# A minibinder against a fungal semialdehyde dehydrogenase domain protein

The target was a semialdehyde dehydrogenase NAD-binding domain-containing protein from Agaricomycotina, possibly represented here by a single domain. Its site combined a largely hydrophobic helix with neighbouring loops offering aromatic rings and polar groups.

Target sequence: MTTSATALILGATGQTGQQLFSTLLSSSFYTRIGEYGRRVTADDKVPAASKEKLEQHTIDFEKLDASGLDAKPWDVVFITLGTTKKNAGSAEKFVKIDREYVIDAAKEAKVSQGSENNQRLVYLSSTGANSKSSFLYPQSKGLTEEGLAKLGYKETIVFRPGYLAGTSRGESRVAESIFGTFTGFISHFSNSVEINIGTLGKAIAIAGKLGSDNLPASVGATKVNLDDGTTYTVIGNAGAIELAKLDL

Starting binder, 64 residues: MTEKERRILELIELFEKFADKFDELIDEAYEENVDDDIIDQMENMFFVGYEVYEERLEKILKEN

Co-folded model of the target and the binder:
């Protein structure tokens, strides 16, 4: 059994990403953490005890060959990176940032020894990810999953959580209205559909530690098989909650 | 119209009302310059809503 690993994280400044990042920094299993992104976590938000194991790199996604993502074979590559259509400015730019940058960064971070890759890729997707969807966001998430899985990492694990709880929302009238609309709609269904972002961050870190073959059966992980024989592992919302019950 | 067909139409109408209201509110969020993290939350809610709708639709379609 592996007693430690190094980890690369893309997306540590997002809400779930911050939880994952905090978990990686406090973990004795993850002994070296590489934070990469357009922005990195501010120095005053990194615990002093964790700074020795952290390296931080700002990168330009338009110049990935100069990013340093390939500088070492990180044992686990975590991707929680994403953007909104508003932040991107158009559907075309949304696809570029939310899908293409993710796939291209993961491709750059893949460091193989000859023909073998020993790295584990763990990607935060979303419930409803579906490459055949008529909706832009689920379609793009599904195409991202497929693109990542085909890169040739030793394995790819994808989380498809439901609604993310424990985030800031109470400052905006519009945010409260959307929450009310959502809960009104969901009240017609009796499924467990939410997960706390701290629980999710913990589950993602644990998946990076265990890998697909060591996931408890109670997680209910499934396999997706692609047309070229590539497979990847999917953990749904209930599985993420179950996985987070383990110690990291 | 069969009971199955009625249930499908009711489900579709329910989801369409949700999606239409969601679109209105997401547009307002953009106009009010709502924080990107909150926009991400709103879009996550839509994906969850779509998924539970699809799961229910498939369940109804598979019934005898």
């Amino acid at each position: 059994m592996t007693t430690s690993a190094t980890a690369l994280i893309l997306g540590a400044t997002g809400q779930t990403g911050q939880q994952l990042f905090s978990t990686l920094l406090s973990s004795s299993f993850y002994t070296r953490i590489g934070e990469y992104g357009r922005r990195v976590t501010a120095d005053d938000k990194v615990p002093a005890a964790s700074k020795e194991k952290l390296e931080q790199h700002t990168i330009d996604f338009e110049k990935l060959d100069a990013s340093g993502l390939d500088a070492k074979p990180w044992d686990v590559v975590f991707i929680t990176l994403g953007t909104t259509k508003k932040n991107a400015g158009s559907a075309e730019k949304f696809v570029k940032i939310d899908r293409e940058y993710v796939i291209d960064a993961a491709k750059e971070a893949k460091v193989s020894q000859g023909s073998e890759n020993n790295q584990r890729l763990v990607y935060l997707s979303s419930t409803g990810a579906n490459s055949k969807s008529s909706f832009l966001y689920p379609q793009s998430k599904g195409l991202t999953e497929e693109g990542l899985a085909k890169l040739g990492y030793k394995e790819t694990i994808v989380f498809r959580p439901g609604y993310l709880a424990g985030t800031s929302r109470g400052e905006s009238r519009v945010a409260e209205s959307i929450f009310g609309t959502f809960t009104g709609f969901i009240s017609h269904f009796s499924n467990s559909v939410e997960i706390n972002i701290g629980t999710l961050g913990k589950a993602i870190a644990i998946a990076g530690k265990l890998g697909s073959d060591n996931l408890p059966a109670s997680v209910g992980a499934t396999k997706v098989n692609l047309d070229d024989g590539t497979t990847y592992t999917v953990i749904g919302n209930a599985g993420a909650i179950e996985l987070a019950k383990l110690d990291l | 119209m069969t009971e199955k067909e009625r249930r499908i139409l009711e489900l579709i109408e329910l989801f369409e009302k949700f999606a239409d209201k969601f679109d209105e509110l997401i547009d307002e969020a953009y106009e009010e310059n709502v924080d990107d993290d909150i926009i991400d939350q709103m879009e996550n809610m839509f994906f969850v809503g779509y998924e539970v709708y699809e799961e229910r639709l498939e369940k109804i379609l598979k019934e005898n």

Binder helix 1 lay along target residues Val174 to Phe189, while helix 2 also reached the loops around target Thr127, Phe135 and Gly162. All structures and binding effects were computed predictions rather than measurements. Each design added mutations to the best binder so far, the baseline, and was compared with it.

## The two helices and their connecting loop

The first design changed Glu32, which grazed target Val174, to Leu, and Phe46, which had no steady target contact, to Leu. In this variant, the predicted interaction was weakened, and the baseline stayed. No reliable pose emerged, so contacts could not explain the loss.

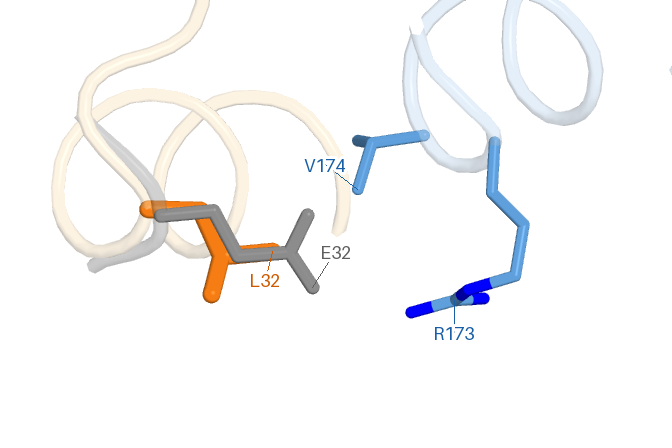
Glu32 to Leu, overlaid on the earlier pose near target Arg173 and Val174, with the old side chain gray, the new one orange and target residues blue. Dashes in these pictures mark polar contacts in a single prediction; the text goes by what most predictions agree on, which may be fewer bonds.

Next came Ile26 to Leu, Glu28 to Gln and Gln41 to Asp. Ile26 had brushed target Ile178, Glu28 had rested on target Val174, and Gln41 had hydrogen-bonded to target Thr167 and Ser168. Predicted affinity increased, making this the baseline. Leu26 reached target Tyr137, Gln28 preserved the existing contact, and Asp41 kept the bond to target Thr167. Covering the tyrosine ring with leucine may have helped, though no mutation was tested alone.

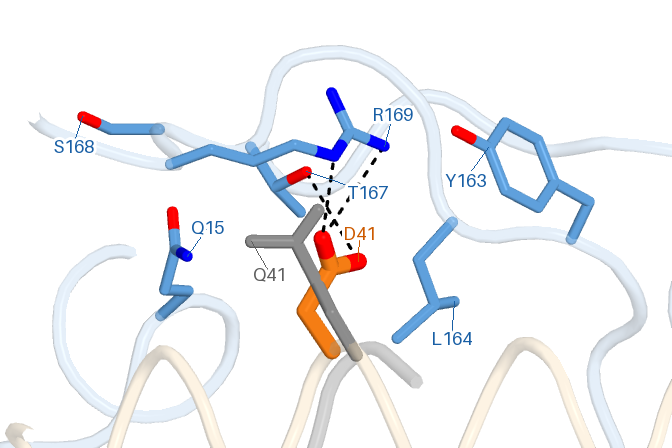
Gln41 to Asp, near target Thr167, Ser168 and Arg169.

One design combined Phe47 to Trp, Glu51 to Thr, Glu54 to Leu and Arg56 to Trp. Phe47 had touched target Ser126, Tyr137, Pro138 and Lys141. Glu51 and Arg56 had bonded to the backbone of target Gly128 and His188 respectively, while Glu54 had no steady partner. The model made this a looser partner, and it was dropped. The pose shifted, both hydrogen bonds disappeared, and binder Leu11 and Leu14 lost packing, perhaps to accommodate the bulky indoles.

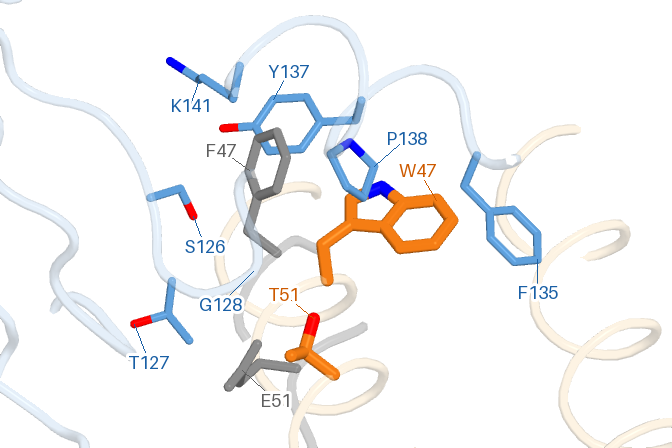
Phe47 to Trp and Glu51 to Thr, near target Thr127, Gly128, Tyr137 and Pro138.

Phe15 to Leu, Phe22 to Tyr, Asp36 to Met and Glu51 to Met came together. The phenylalanines had covered target Phe135, Phe185, Tyr137 and Ile178, Asp36 had paired with target Arg39, and Glu51 had bonded to target Gly128. The predicted interaction was greatly weakened, and the baseline stood. There was no dependable pose, but methionine could replace neither a salt bridge nor a strong hydrogen bond, a plausible cost.

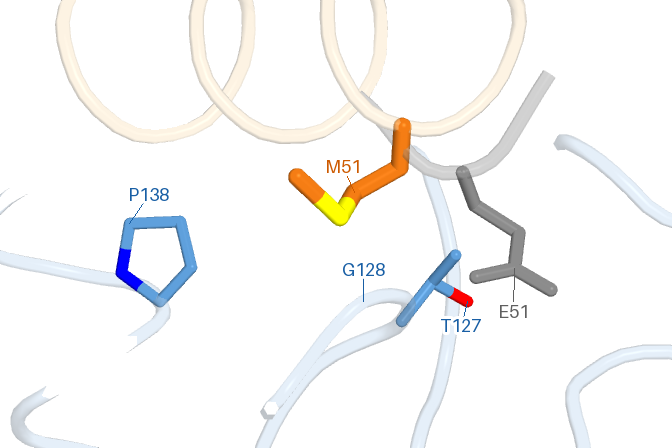
Glu51 to Met, near target Thr127, Gly128 and Pro138.

Ala29 to Val, Glu32 to Asp and Asp40 to Gly altered light contacts, the first two with target Val174 and the third with target Gly14, Gly82 and Thr83. Computed affinity decreased sharply, and the design was discarded. Its placement was uncertain. All three replacements favored helices less, which might have mattered.

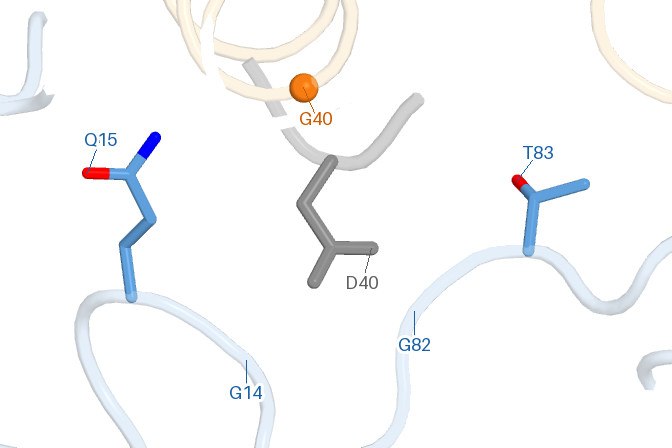
Asp40 to Gly, overlaid on the earlier pose near target Gly14, Gly82 and Thr83.

Another design carried Phe15 to Leu, Asn44 to Tyr and Val48 to Trp. Phe15 had touched target Phe135 and Phe185, Asn44 had bonded to the backbone of target Gly162 and Leu164, and Val48 had nestled against target Gly162, Tyr163 and Phe182. The target was expected to find this a far looser partner, so it was not kept. No trustworthy pose formed, possibly because large rings could not fit so near the target's backbone.

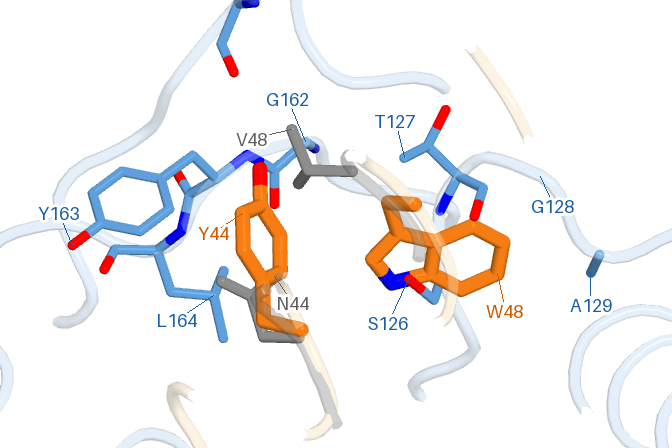
Val48 to Trp and Asn44 to Tyr, overlaid on the earlier pose near target Gly162, Tyr163 and Leu164.

Around the binder's loop came Tyr30 to Leu, Val34 to Glu, Asp40 to Ala and Asp41 to Ser. The first two had contacted target Lys85, Asp40 had skimmed target Thr83, and Asp41 had bonded to target Thr167. The modelled interaction was roughly preserved, leaving the baseline in place. In a shifted pose, Glu34 bonded to target Lys86 and Ser172, while Ser41 lost the bond to target Thr167. Gains and losses apparently balanced.

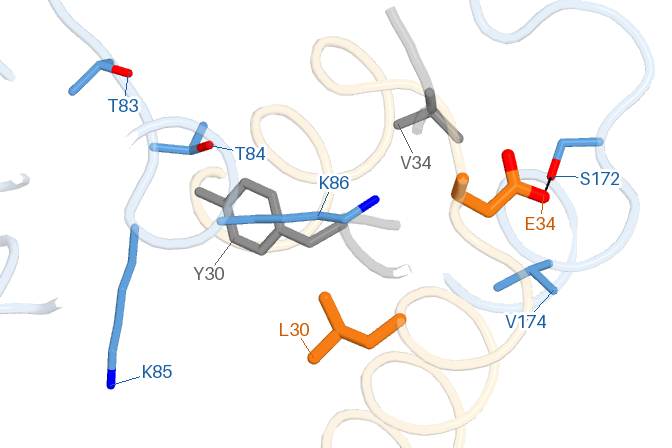
Val34 to Glu and Tyr30 to Leu, near target Lys85, Lys86 and Ser172.

Leu26 to Tyr, Glu32 to Arg, Asp40 to Leu and Tyr53 to Glu followed. Leu26 and Tyr53 had leaned on target Tyr137 and Phe135 respectively, and the others made only glancing contacts. Predicted affinity decreased greatly, and none was retained. No convincing pose resulted, though replacing ring packing with a charge at binder position 53 could have contributed.

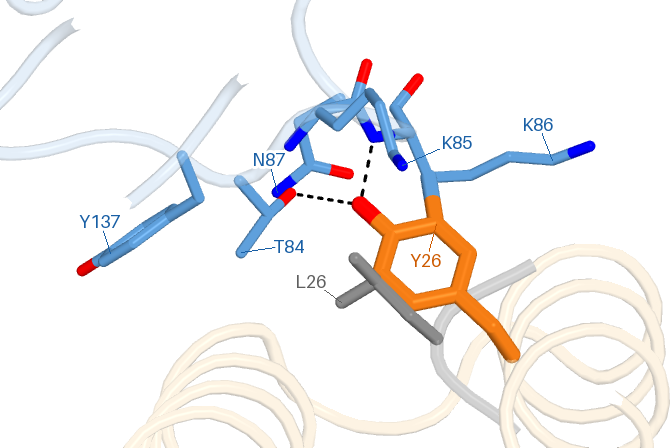
Leu26 to Tyr, near target Lys85, Lys86 and Tyr137.

## Helix 2 and the target's loops

Phe47, which had pressed against target Ser126, Tyr137, Pro138 and Lys141, was changed alone to Gly. The binder was predicted to be a far tighter partner and became the baseline. Gly47 only grazed target Thr127 and Gly128, but binder Asp40 gained a hydrogen bond to target Thr83, and binder Val48 and Tyr50 reached target Thr127 and Ser133 respectively. Despite its contacts, the ring had probably kept the helix from settling against these loops.

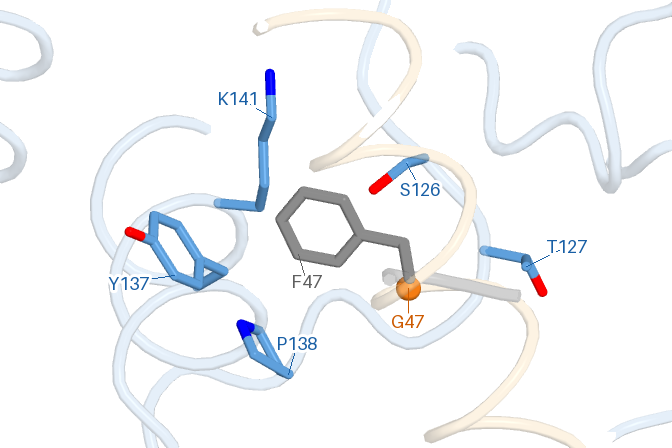
Phe47 to Gly, near target Ser126, Tyr137, Pro138 and Lys141.

Val52 to Leu enlarged a residue touching target Ile186, Phe189 and Ser192. The predicted interaction was essentially preserved, and valine stayed. Leucine added target Asn191, but binder Leu11 and Leu14 lost target Phe189, suggesting an even trade.

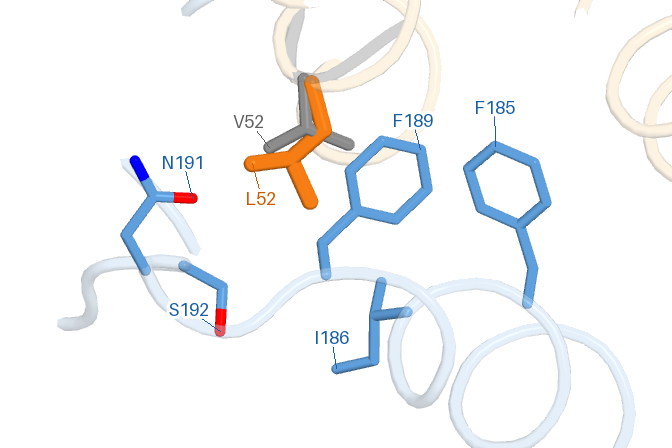
Val52 to Leu, near target Ile186, Phe189, Asn191 and Ser192.

Glu43 to Asp and Arg56 to Asn shortened side chains that had hydrogen-bonded to target Thr83 and His188 respectively. Modelled affinity decreased steeply, and the baseline held. Both bonds vanished, although Asn56 still touched target Phe189. The shorter polar groups probably lacked the necessary reach.

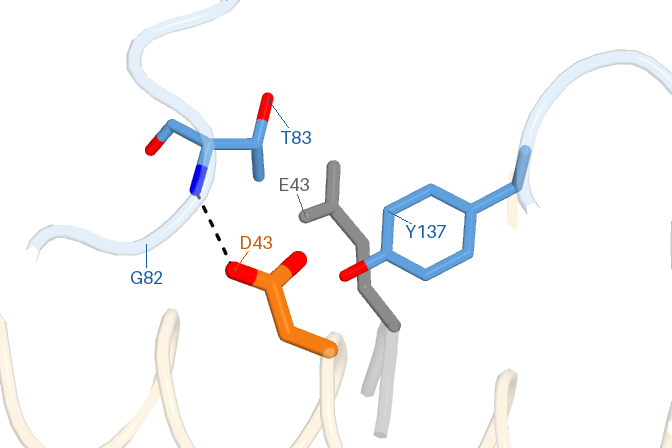
Glu43 to Asp, near target Gly82, Thr83 and Tyr137.

## The hydrophobic face and its polar rim

Val34 to Asp was paired with Gly49 to Ala. The Val34 backbone had bonded to target Lys86, and Gly49 had scarcely reached target Phe182, Phe185 and Ile186. The predicted interaction was strengthened, and both were carried forward. Asp34 made only faint contacts, while Ala49 sat against target Phe185. Its methyl group may have filled a gap and steadied the helix, but its share was not isolated.

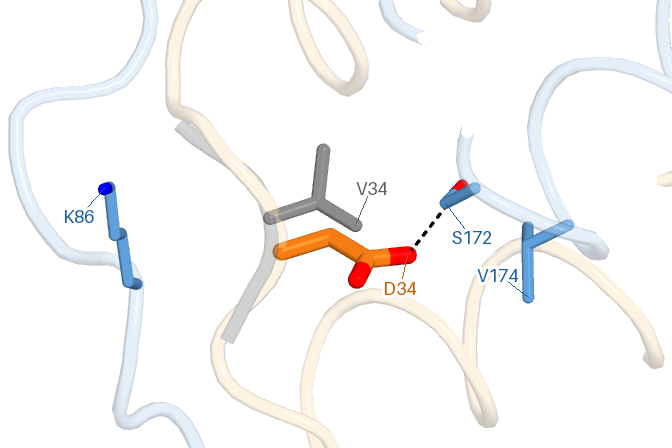
Val34 to Asp, near target Lys86, Ser172 and Val174.

The next design made Leu14 to Glu, Asp34 to Glu, Asp36 to Pro and Glu43 to Asp. Leu14 had touched target Phe185 and His188, both aspartates had brushed target Lys86, and Glu43 had rested on target Tyr137. Expected affinity decreased, and the design was set aside. Glu14 bonded to target His188 and Glu34 to target Lys85 and Ser172, but binder Arg56 lost its hydrogen bond. Placing a charge against target Phe185 may also have offset the new bonds.

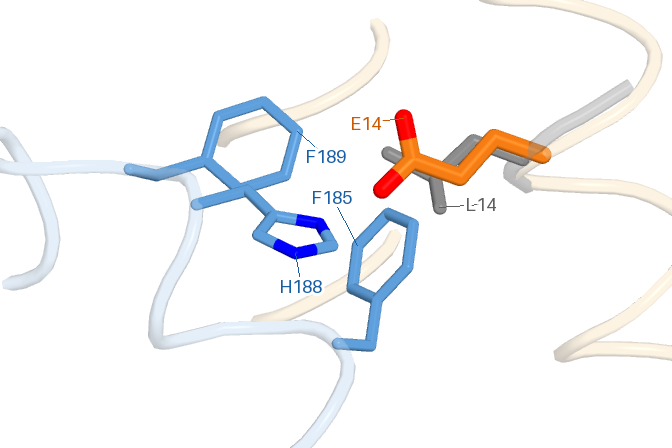
Leu14 to Glu, near target Phe185, His188 and Phe189.

Helix 2 then received Asp36 to Glu, Met42 to Ser, Glu51 to Asp and Glu55 to Lys. Asp36 had skimmed target Thr83 through Lys86, Met42 had covered target Val174 and Ile178, and Glu51 and Glu55 had bonded to target Gly128 and Asn191 respectively. The result was a tighter predicted partner and the new baseline. Glu36 formed salt bridges with target Arg38 and Arg39, and Asp51 bonded to target Thr127, while Ser42 and Lys55 made less contact than their predecessors. Better-placed carboxylates were a plausible, unseparated cause.

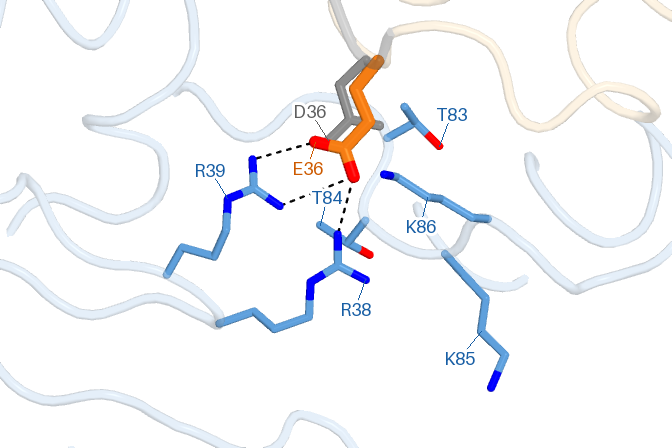
Asp36 to Glu, near target Arg38, Arg39 and Thr83.

## Helix 1 and the target's aromatic residues

Phe15, lying against target Phe135 and Phe185, was now changed to Leu alone. The computed interaction was weakened, so phenylalanine remained. Leucine kept both partners, but binder Ala49 lost target Phe182, and small gains appeared elsewhere. A flat ring probably suited these aromatic neighbours better than a branched chain.

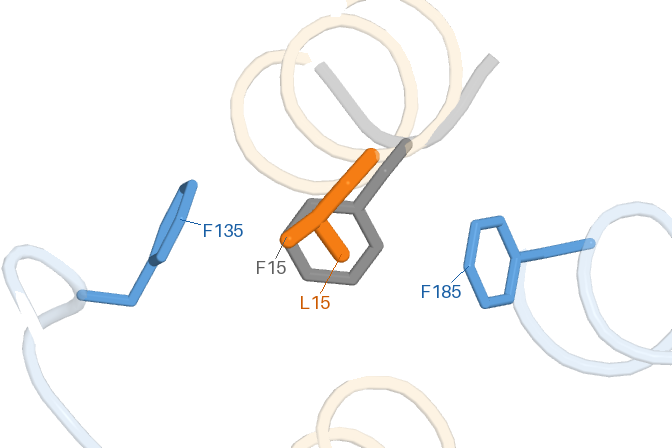
Phe15 to Leu, near target Phe135 and Phe185.

Leu25 to Val shortened a residue resting on target Ser177 and Ile178. Predicted affinity decreased, and leucine was kept. Valine touched only target Ile178, and binder Gln28 lost target Val174, suggesting that leucine's reach mattered.

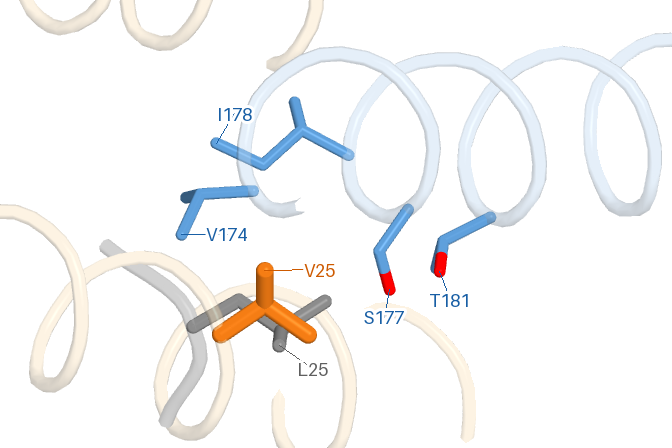
Leu25 to Val, near target Val174, Ser177 and Ile178.

Leu26 to Phe and Tyr30 to Leu replaced residues touching target Tyr137 and Phe94 respectively. The target was expected to find this a practically unchanged partner, and the baseline stood. Both new side chains met target Ala91 and Phe94, and Phe26 retained target Tyr137. The contacts did not explain why broader packing brought no gain.

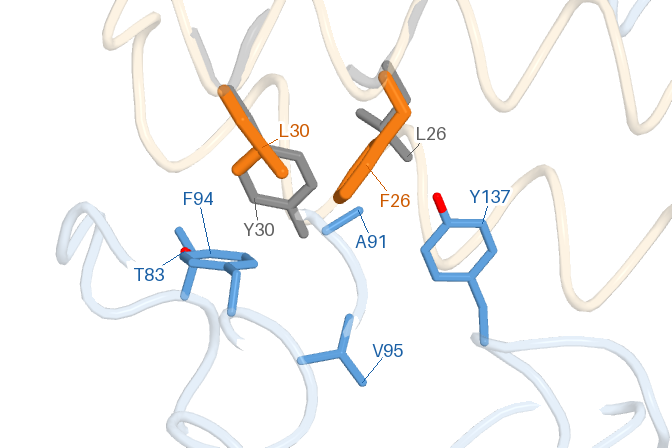
Tyr30 to Leu and Leu26 to Phe, near target Ala91, Phe94 and Tyr137.

Ala19 to Phe, Asp27 to Ile, Glu36 to Leu and Phe46 to Ile were combined. Ala19 had touched target Phe135, Asp27 had grazed target Ala91, Glu36 had paired with target Arg38 and Arg39, and Phe46 by now covered target Phe135, Tyr137 and Pro138. The predicted interaction was greatly weakened, and the design was dropped. Leu36 lost the salt bridges, Ile27 had no steady partner, and Phe19 and Ile46 met only target Tyr137. Lost charge pairing and aromatic packing may both have contributed.

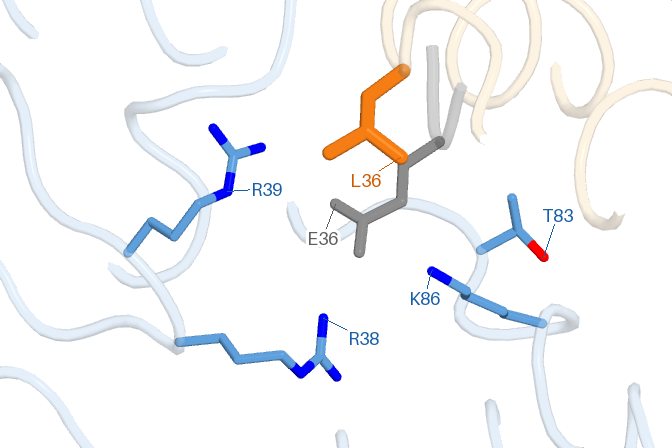
Glu36 to Leu, near target Arg38, Arg39 and Thr83.

## The whole interface

The best design carried Leu26, Gln28, Asp34, Glu36, Asp41, Ser42, Gly47, Ala49, Asp51 and Lys55. Its interface was confidently modelled, and its predicted binding was far better than at the start.

Final sequence: MTEKERRILELIELFEKFADKFDELLDQAYEENDDEDIIDDSENMFGVAYDVYEKRLEKILKEN

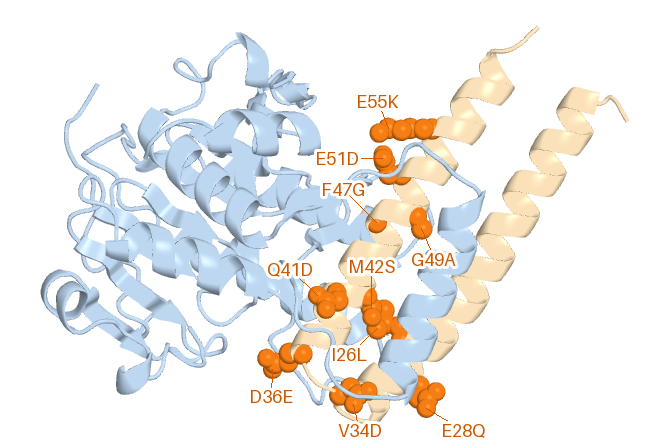
The final complex, with the target pale blue, the binder pale orange and side chains differing from the start as orange spheres.

The predictions favored a hydrophobic binder face, including Leu14, Phe15, Phe18, Phe22, Leu25, Met45, Val48 and Ala49, against target Ser177 to Phe189, with binder Phe46 and Tyr50 covering target Phe135 and Pro138. Single mutations in the binder gave the firmest preferences: Phe over Leu at 15, Leu over Val at 25, either Val or Leu at 52, and above all Gly over Phe at 47.

Combined mutations suggested, less firmly, polar side chains of suitable reach: Glu36 for target Arg38 and Arg39, Asn44 for the backbone of target Gly162 and Leu164, Asp51 for target Thr127, and Arg56 for the backbone of target His188. The predictions disfavored binders with large rings at 44, 47 or 48, a charge at 14, no acid at 36, or a shortened acid at 43.